The target was a DUF309 domain-containing protein from Chloroflexota, with this sequence: MDHYLEGIRLFNAGEYWHAHEEWEWCWRRSSEPEATFYKGIIQAAAALEKWKRGQPRGMRLNYAKSRPKLVAVSPSMRGLDVADLIAAMDRFVAMGGPPAPTPRIVLDPPTAAALEAHIQTLQADPHHG

The starting design was a minibinder of 65 residues: MSLVEQVALAIRSPTMESLMSAVQELGRHSAGKRARTKRELMREFRNDPDARELVELIAKYAAMQ

The two are predicted to dock like this:
């Protein structure tokens, strides 16, 4: 199980609580600068979970913690386009949700290939969660 | 090690890192070389549909670089 890729799959599927759990596994095993990166995306997922639960103040408070961490590792880390994530989150949080598009994680081509391979492995064995 | 061998090794032992490296390495080559490499890999893995799906993914993303 690749916890980083699984967290990305879950985030892009709107399963923010579970994405948060996968990335906490990564964070506990990380050192800097990756630890700051993981905490940043964890707190972005926490912000979107608060929004999903109808808690817009919680969304703003969690993203306020996330954003400086994401800036610190911008423009990219581990194949994730951090600058794009910041832009997407800024729009979504400023609008308080729709009609702003729900943020999605954008990956460089090598990492996107790895994510797609990860997803296909899960589809081949649907009893693994 | 040849390009075909490098990419085949990644497909036989797929990890995030090995697949990323295969995409990066294949992407350093011309469209013609990438197409020939893809054909050789499809022939090598003719009896392994899961491996052929990885060949497709690697070639797809190598072309986007």
């Amino acid at each position: 199980m690749d916890h980083y890729l699984e967290g990305i799959r879950l985030f892009n599927a709107g399963e923010y609580w579970h994405a948060h759990e996968e990335w906490e596994w990564c964070w506990r095993r990380s050192s800097e600068p990756e630890a700051t990166f993981y905490k940043g995306i964890i707190q972005a997922a926490a912000a979107l979970e608060k929004w999903k639960r109808g808690q817009p103040r919680g969304m703003r408070l969690n993203y306020a913690k996330s954003r400086p961490k994401l800036v610190a590792v911008s423009p990219s880390m581990r194949g994730l386009d951090v600058a794009d994530l910041i832009a997407a989150m800024d729009r979504f949080v400023a609008m308080g949700g729709p009609p702003a598009p729900t943020p999605r994680i954008v990956l460089d081509p090598p990492t996107a290939a790895a994510l797609e391979a990860h997803i296909q492995t899960l589809q081949a064995d649907p009893h693994h969660g | 090690m040849s390009l075909v061998e490098q990419v085949a090794l990644a497909i036989r032992s797929p990890t995030m890192e090995s697949l990323m490296s295969a995409v990066q390495e294949l992407g350093r080559h011309s469209a013609g070389k990438r197409a020939r490499t893809k054909r050789e890999l499809m022939r090598e893995f003719r009896n392994d549909p899961d491996a052929r799906e990885l060949v497709e993914l690697i070639a797809k993303y190598a072309a986007m670089q």

The site lay mainly along a helical stretch of the target, where P109, P110, A112, A113 and A117 formed a low, nonpolar surface beside the acidic E116. From the binder's second helix, M20, V23 and Q24 gathered around target P110, while M16 reached across to target Y4, L5 and R78. The binder's fourth helix supplied L57, K60, Y61 and M64, followed by the terminal Q65, and its K60 formed a salt bridge with target E116.

All structures here were modelled, so every effect on binding is a prediction and not a measurement. Each trial was built on the incumbent, the best design up to that point, and compared with it.

Trial 1 combined E53→D and L57→F, and the model suggested that affinity fell far below that of the start. Binder L57 had rested against target E116 and A117, whereas binder E53 only grazed target Q120. The variant had no dependable bound arrangement. The bulky ring at the closer contact was the likelier cause, although the pair did not separate the two effects.

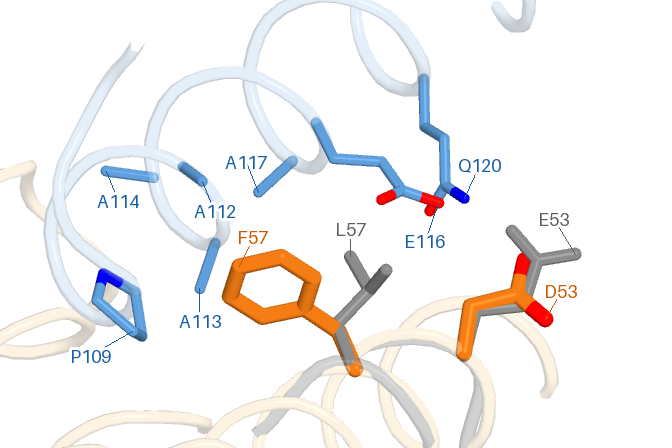
L57→F and E53→D overlaid on the incumbent's pose near target E116, A117 and Q120, with old side chains gray, new ones orange and target residues blue. Throughout, dashed lines are the polar contacts of just the one model drawn; the text goes by what most predictions agree on, which may be fewer bonds.

In trial 2, the binder with L57→Y was predicted to be far weaker than the incumbent. With tyrosine replacing the leucine that met target E116 and A117, it could no longer be placed with confidence. A rigid aromatic ring probably needed more room than these facing helices allowed.

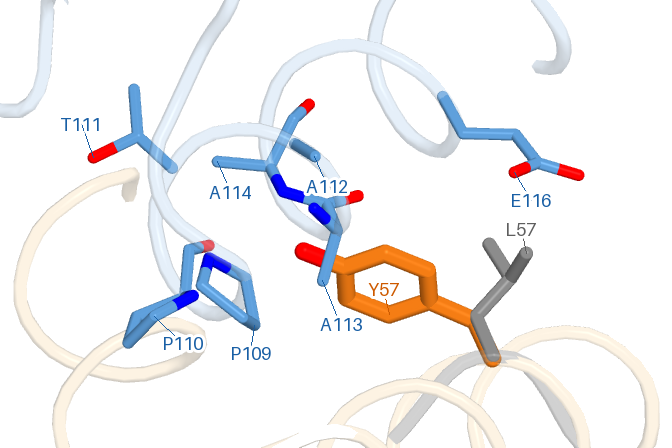
L57→Y overlaid on the incumbent's pose, beside target A112, A113 and E116.

Trial 3, V23→W, sharply weakened the computed affinity. Binder V23 had made a compact contact with target P110, and no convincing complex emerged with tryptophan. The large indole may have held the neighboring side chains away from the target.

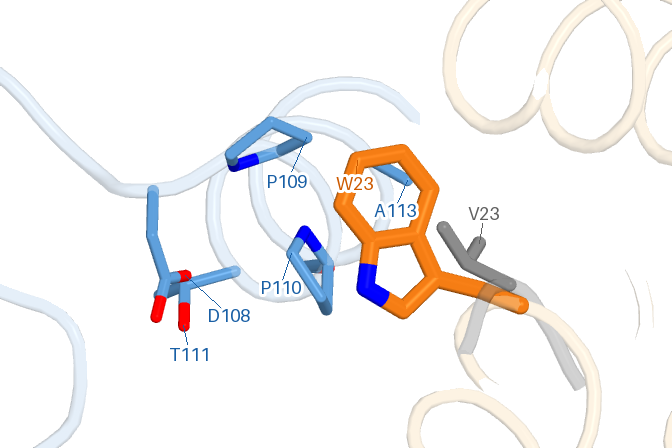
V23→W superimposed on the earlier pose, with target P109, P110 and A113.

The expected effect of Y61→I, in trial 4, was much weaker binding. Binder Y61 had covered target P109, A112 and A113 and formed a hydrogen bond to target E116. Isoleucine offered neither a broad ring nor a hydroxyl, which plausibly explained why the variant found no clear position.

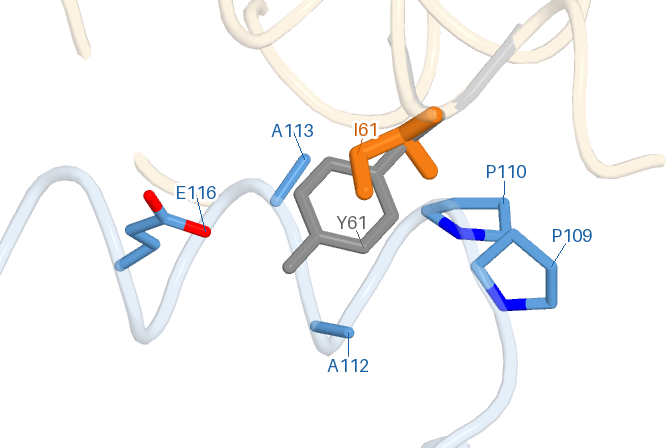
Y61→I set on the incumbent's pose, among target P109, A112, A113 and E116.

For M20→F, in trial 5, predicted binding was far lower. Binder M20 had leaned on target P110, but the placement of the phenylalanine variant was uncertain. Aromatic rings often stack well on proline, so the result suggested that this spot depended on methionine's slimmer, more flexible shape.

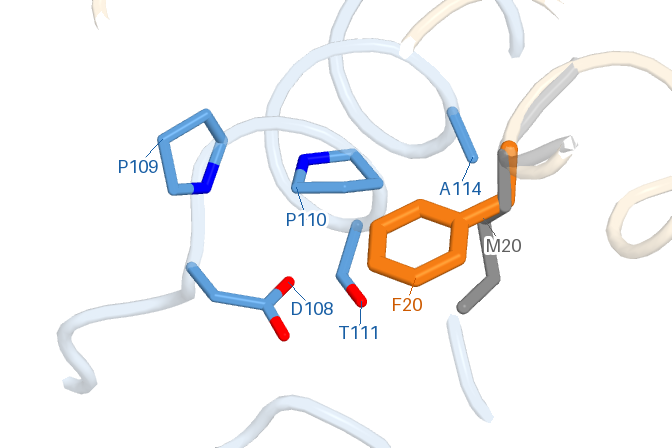
M20→F overlaid on the earlier pose, near target P110, T111 and A114.

In trial 6, the model suggested that Q65→L left affinity far lower than before. The binder's terminal glutamine had touched target P109 and P110, and the variant yielded no trustworthy complex. Leucine would ordinarily suit proline rings, so the contacts did not explain the loss.

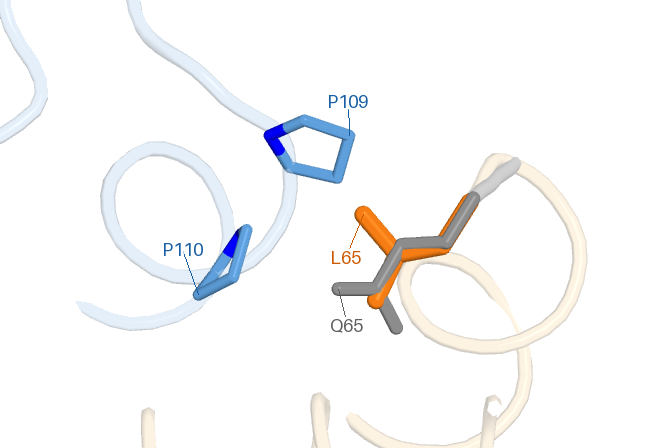
Q65→L set on the incumbent's pose, beside target P109 and P110.

The binder with V23→I, in trial 7, was a far weaker candidate in the prediction. Isoleucine added just one carbon to the side chain facing target P110, yet the docking became unreliable. Together with the tryptophan result, this implied very little spare room at binder position 23.

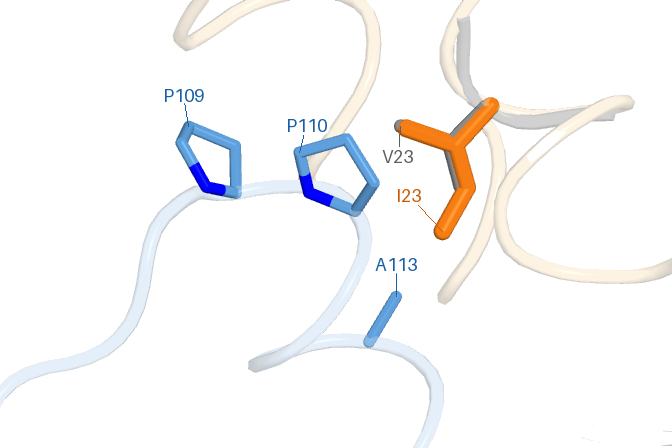
V23→I superimposed on the earlier pose, with target P109, P110 and A113.

Trial 8 paired V23→I with A31→P and greatly reduced the modelled affinity. Binder A31, in the third helix, had made no lasting contact with the target. Proline can disrupt a helix, but the isoleucine facing target P110 had already been enough to leave the complex ill defined, as it was here.

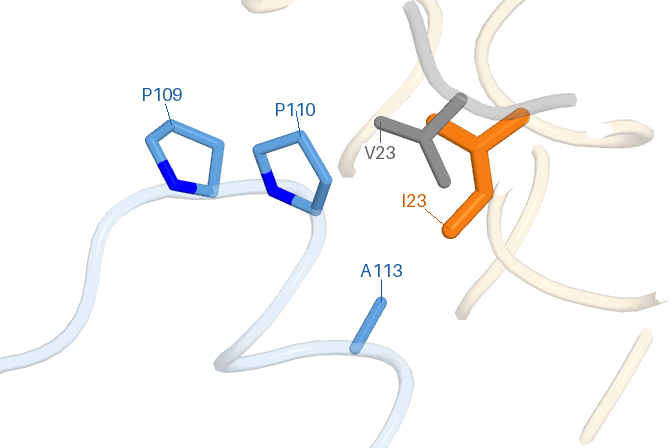
V23→I with target P109, P110 and A113.

The predicted effect of M16→N with M20→F, in trial 9, was far weaker binding. No reliable arrangement replaced the contacts of binder M16 with target Y4, L5 and R78, or of binder M20 with target P110. A short, polar asparagine seemed a poor substitute for methionine, but its cost could not be judged, since M20→F had caused a large drop alone.

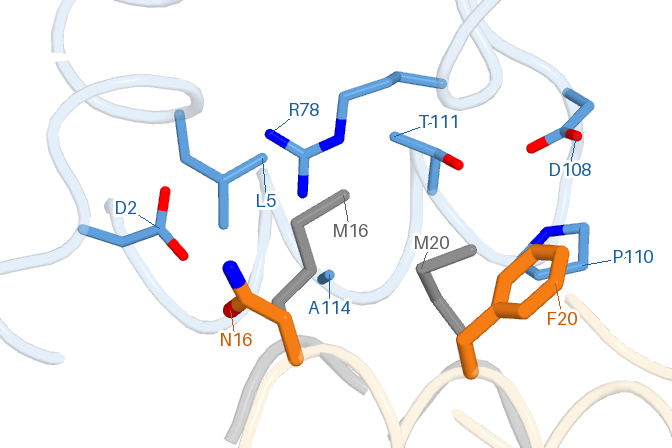
M16→N and M20→F overlaid on the earlier pose, near target D2, L5, R78 and P110.

For M16→F with Y61→L, in trial 10, computed binding was much lower. The changes affected both the patch around target Y4 and the main helical site, and the binder had no settled placement. Leucine could not preserve the hydrogen bond to target E116, which recalled trial 4, though the phenylalanine may also have contributed.

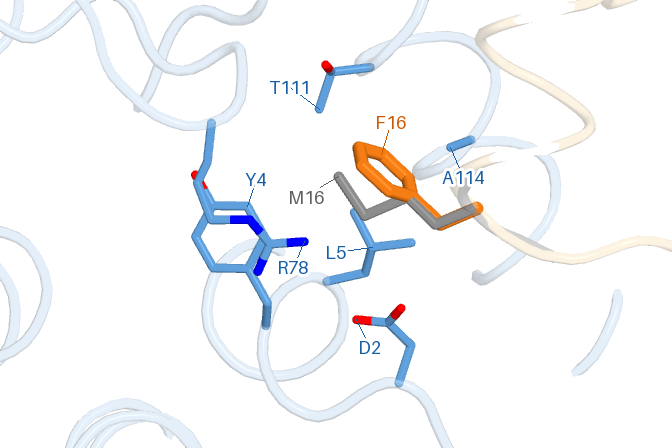
M16→F set on the incumbent's pose, among target D2, Y4, L5 and R78.

In trial 11, the model suggested that Q65→K lowered affinity severely. Glutamine's contacts with target P109 and P110 gave way to an uncertain complex. Prolines offer no partner for a positive charge, but leucine had fared badly too, so charge alone could not account for the sensitivity of this position.

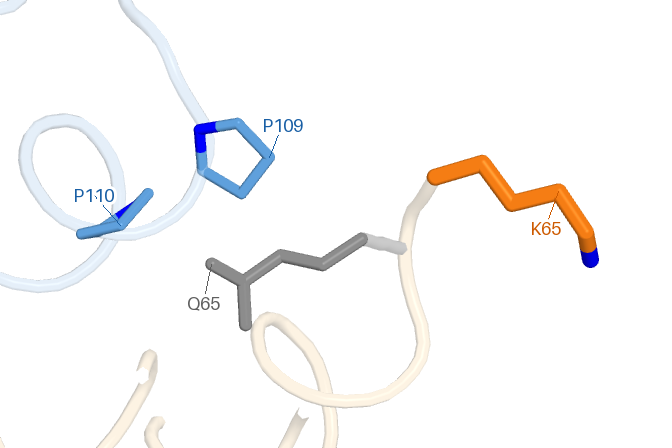
Q65→K superimposed on the earlier pose, beside target P109 and P110.

The binder with E53→G, in trial 12, was predicted to be stronger than the incumbent. The glutamate had only brushed target Q120, and glycine made no persistent contact, but the binder shifted on the target. Glycine usually costs a helix some stability; here, removing the side chain may have allowed a better seating. E53→G was carried forward.

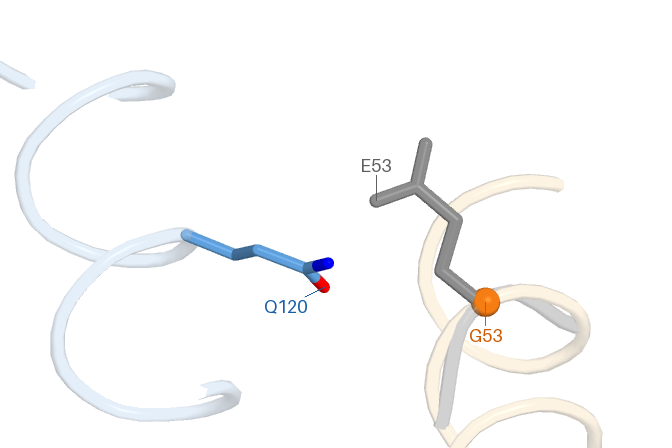
E53→G with target Q120.

Trial 13 introduced L57→V and Q65→M, which together improved the predicted affinity. Where binder L57 had met target E116 and A117, valine met A113 and E116, and binder L54 gained a contact with target A117. Binder M65 retained glutamine's contacts with target P109 and P110. The smaller valine may have let the helices nest more closely, and methionine may have molded itself to the prolines, but neither change was tested alone. Both joined the incumbent.

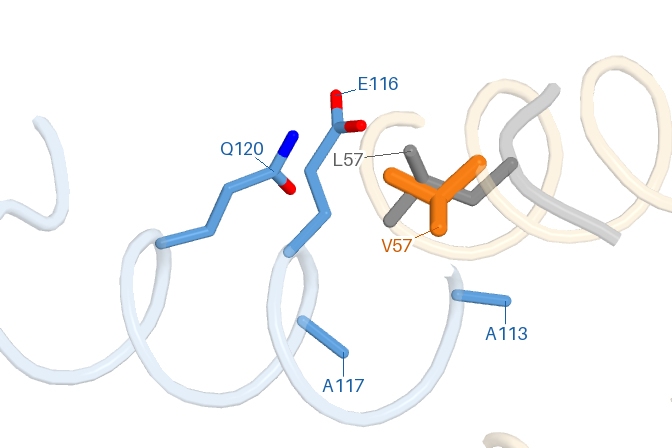
L57→V among target A113, E116, A117 and Q120.

The expected effect of Q24→R, in trial 14, was stronger binding. Both side chains lay against target P110, and no new salt bridge appeared. Arginine's longer chain or its charge might have helped, but the contacts left the reason open. R24 was kept in the binder, alongside G53, V57 and M65.

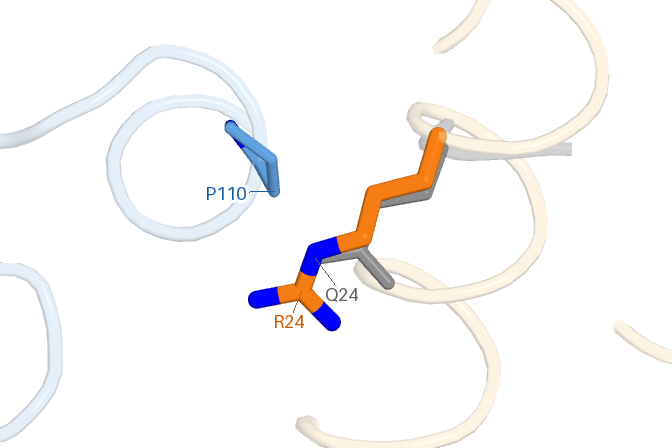
Q24→R beside target P110.

For M64→Q, in trial 15, predicted binding held roughly steady. Glutamine rested on target P109 as methionine had, suggesting that a flexible chain of similar length sufficed even with a polar tip. The incumbent retained M64.

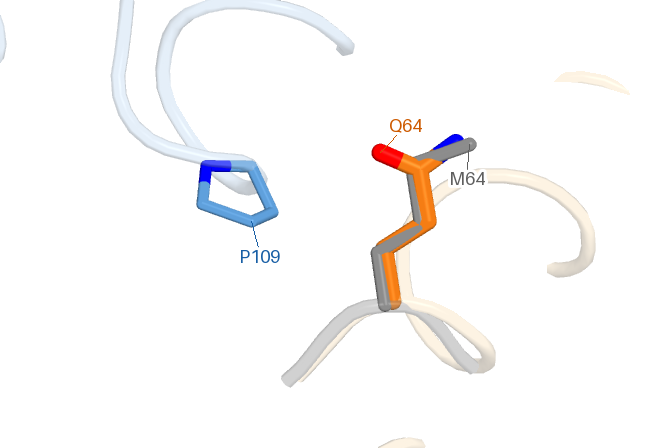
M64→Q beside target P109.

In trial 16, the model suggested that V23→I with D50→W left affinity far below the incumbent's. Binder D50 had made only glancing contact with target A124, and the variant could not be positioned reliably. Crowding by isoleucine near target P110 was again a plausible cause, leaving the tryptophan's own effect unknown.

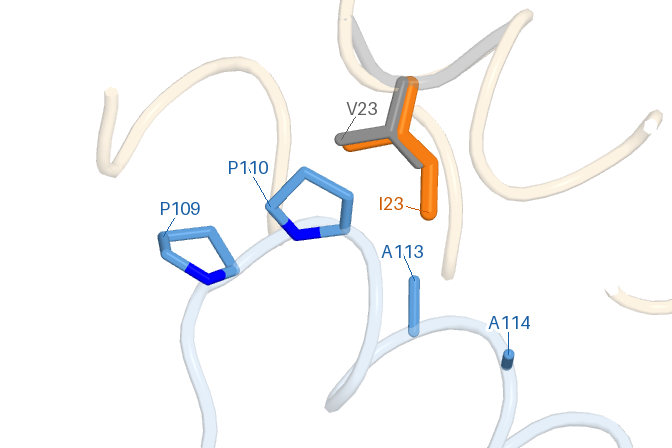
V23→I overlaid on the incumbent's pose, near target P109, P110, A113 and A114.

The binder with V57→H, in trial 17, was computed to be far weaker than the incumbent. Valine had fitted against target A113 and E116, whereas histidine gave no credible complex. Like phenylalanine and tyrosine, it brought a rigid ring to a place that apparently suited a compact aliphatic group.

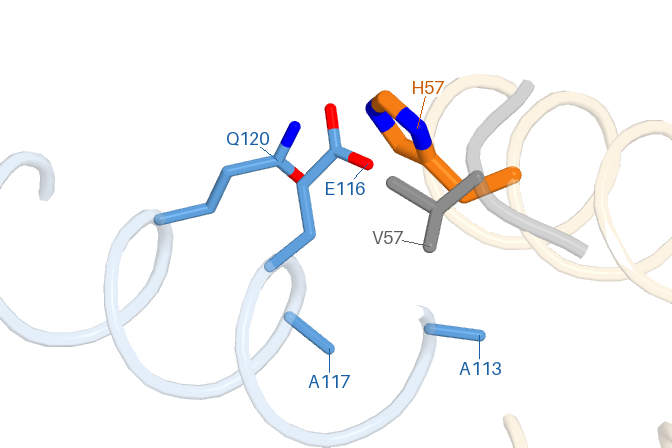
V57→H among target A113, E116, A117 and Q120.

Trial 18, combining R24→L and V57→N, greatly weakened the predicted affinity. It replaced the arginine on target P110 and the valine on target A113 and E116, and no well-defined arrangement remained. Burying a polar amide against alanine could have been costly, but so could losing the arginine.

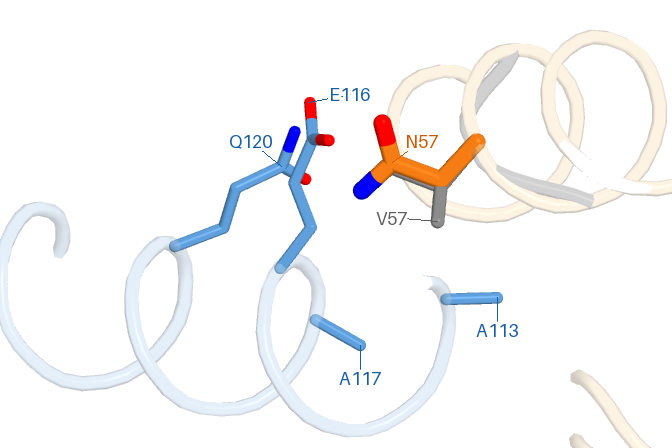
V57→N set on the earlier pose, with target A113, E116, A117 and Q120.

The expected effect of V57→I with Y61→F, in trial 19, was weaker binding. Binder I57 kept valine's contacts and also reached target A117 and Q120. Binder F61 still lay against target P109, A112, A113 and E116, but lacked the hydrogen bond to E116. That loss may have outweighed the wider packing, or isoleucine itself may have fitted less well. Neither change was kept.

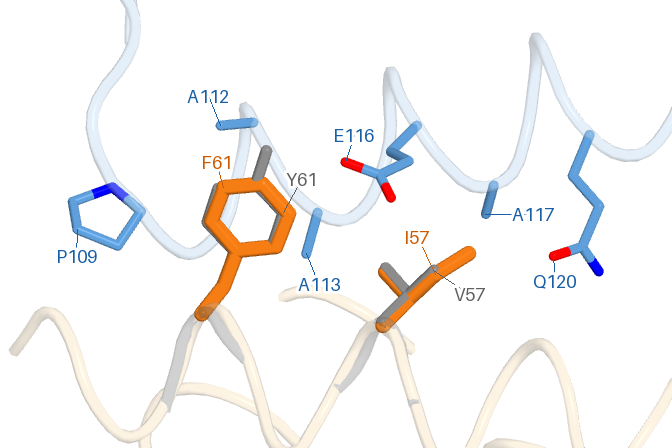
Y61→F and V57→I with target P109, A112, A113, E116, A117 and Q120.

The best design of the series carried Q24→R, E53→G, L57→V and Q65→M. It ranked far above the start in predicted binding, with a confidently modelled interface, and had this sequence: MSLVEQVALAIRSPTMESLMSAVRELGRHSAGKRARTKRELMREFRNDPDARGLVEVIAKYAAMM

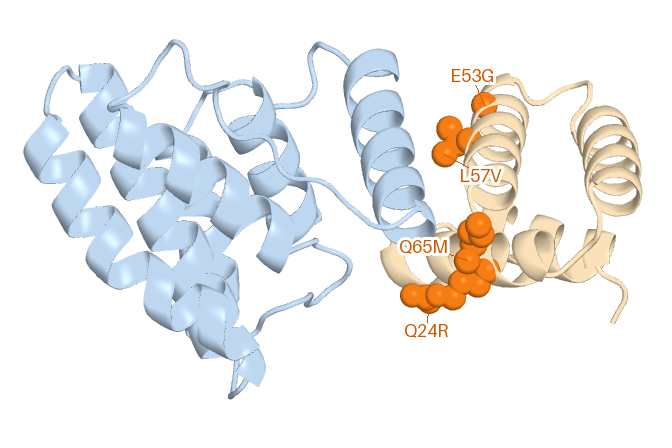
The whole final complex, with the target pale blue, the binder pale orange and the side chains that differ from the start as orange spheres.

The predictions favored a binder that fitted closely around target P109 and P110 and along the alanines beyond them. On the binder's second helix, this meant flexible methionine at 20, valine and nothing larger at 23, and arginine at 24, all against target P110. Binder M16 covered target D2, Y4, L5 and R78, although its replacements were never tested alone.

On the binder's fourth helix, the favored arrangement had glycine at 53, leucine at 54 against target A117, and a small aliphatic residue at 57. Target E116 was held by a salt bridge from binder K60, which was never varied, and a hydrogen bond from binder Y61, whose ring also covered the nonpolar surface. Binder position 64 accepted methionine or glutamine, and methionine served at 65 in company with V57. The changes to avoid were added bulk at 23, rings at 20 or 57, an aliphatic replacement for Y61, and leucine or lysine at 65. In these models, a larger or more hydrophobic side chain was no substitute for one of suitable shape.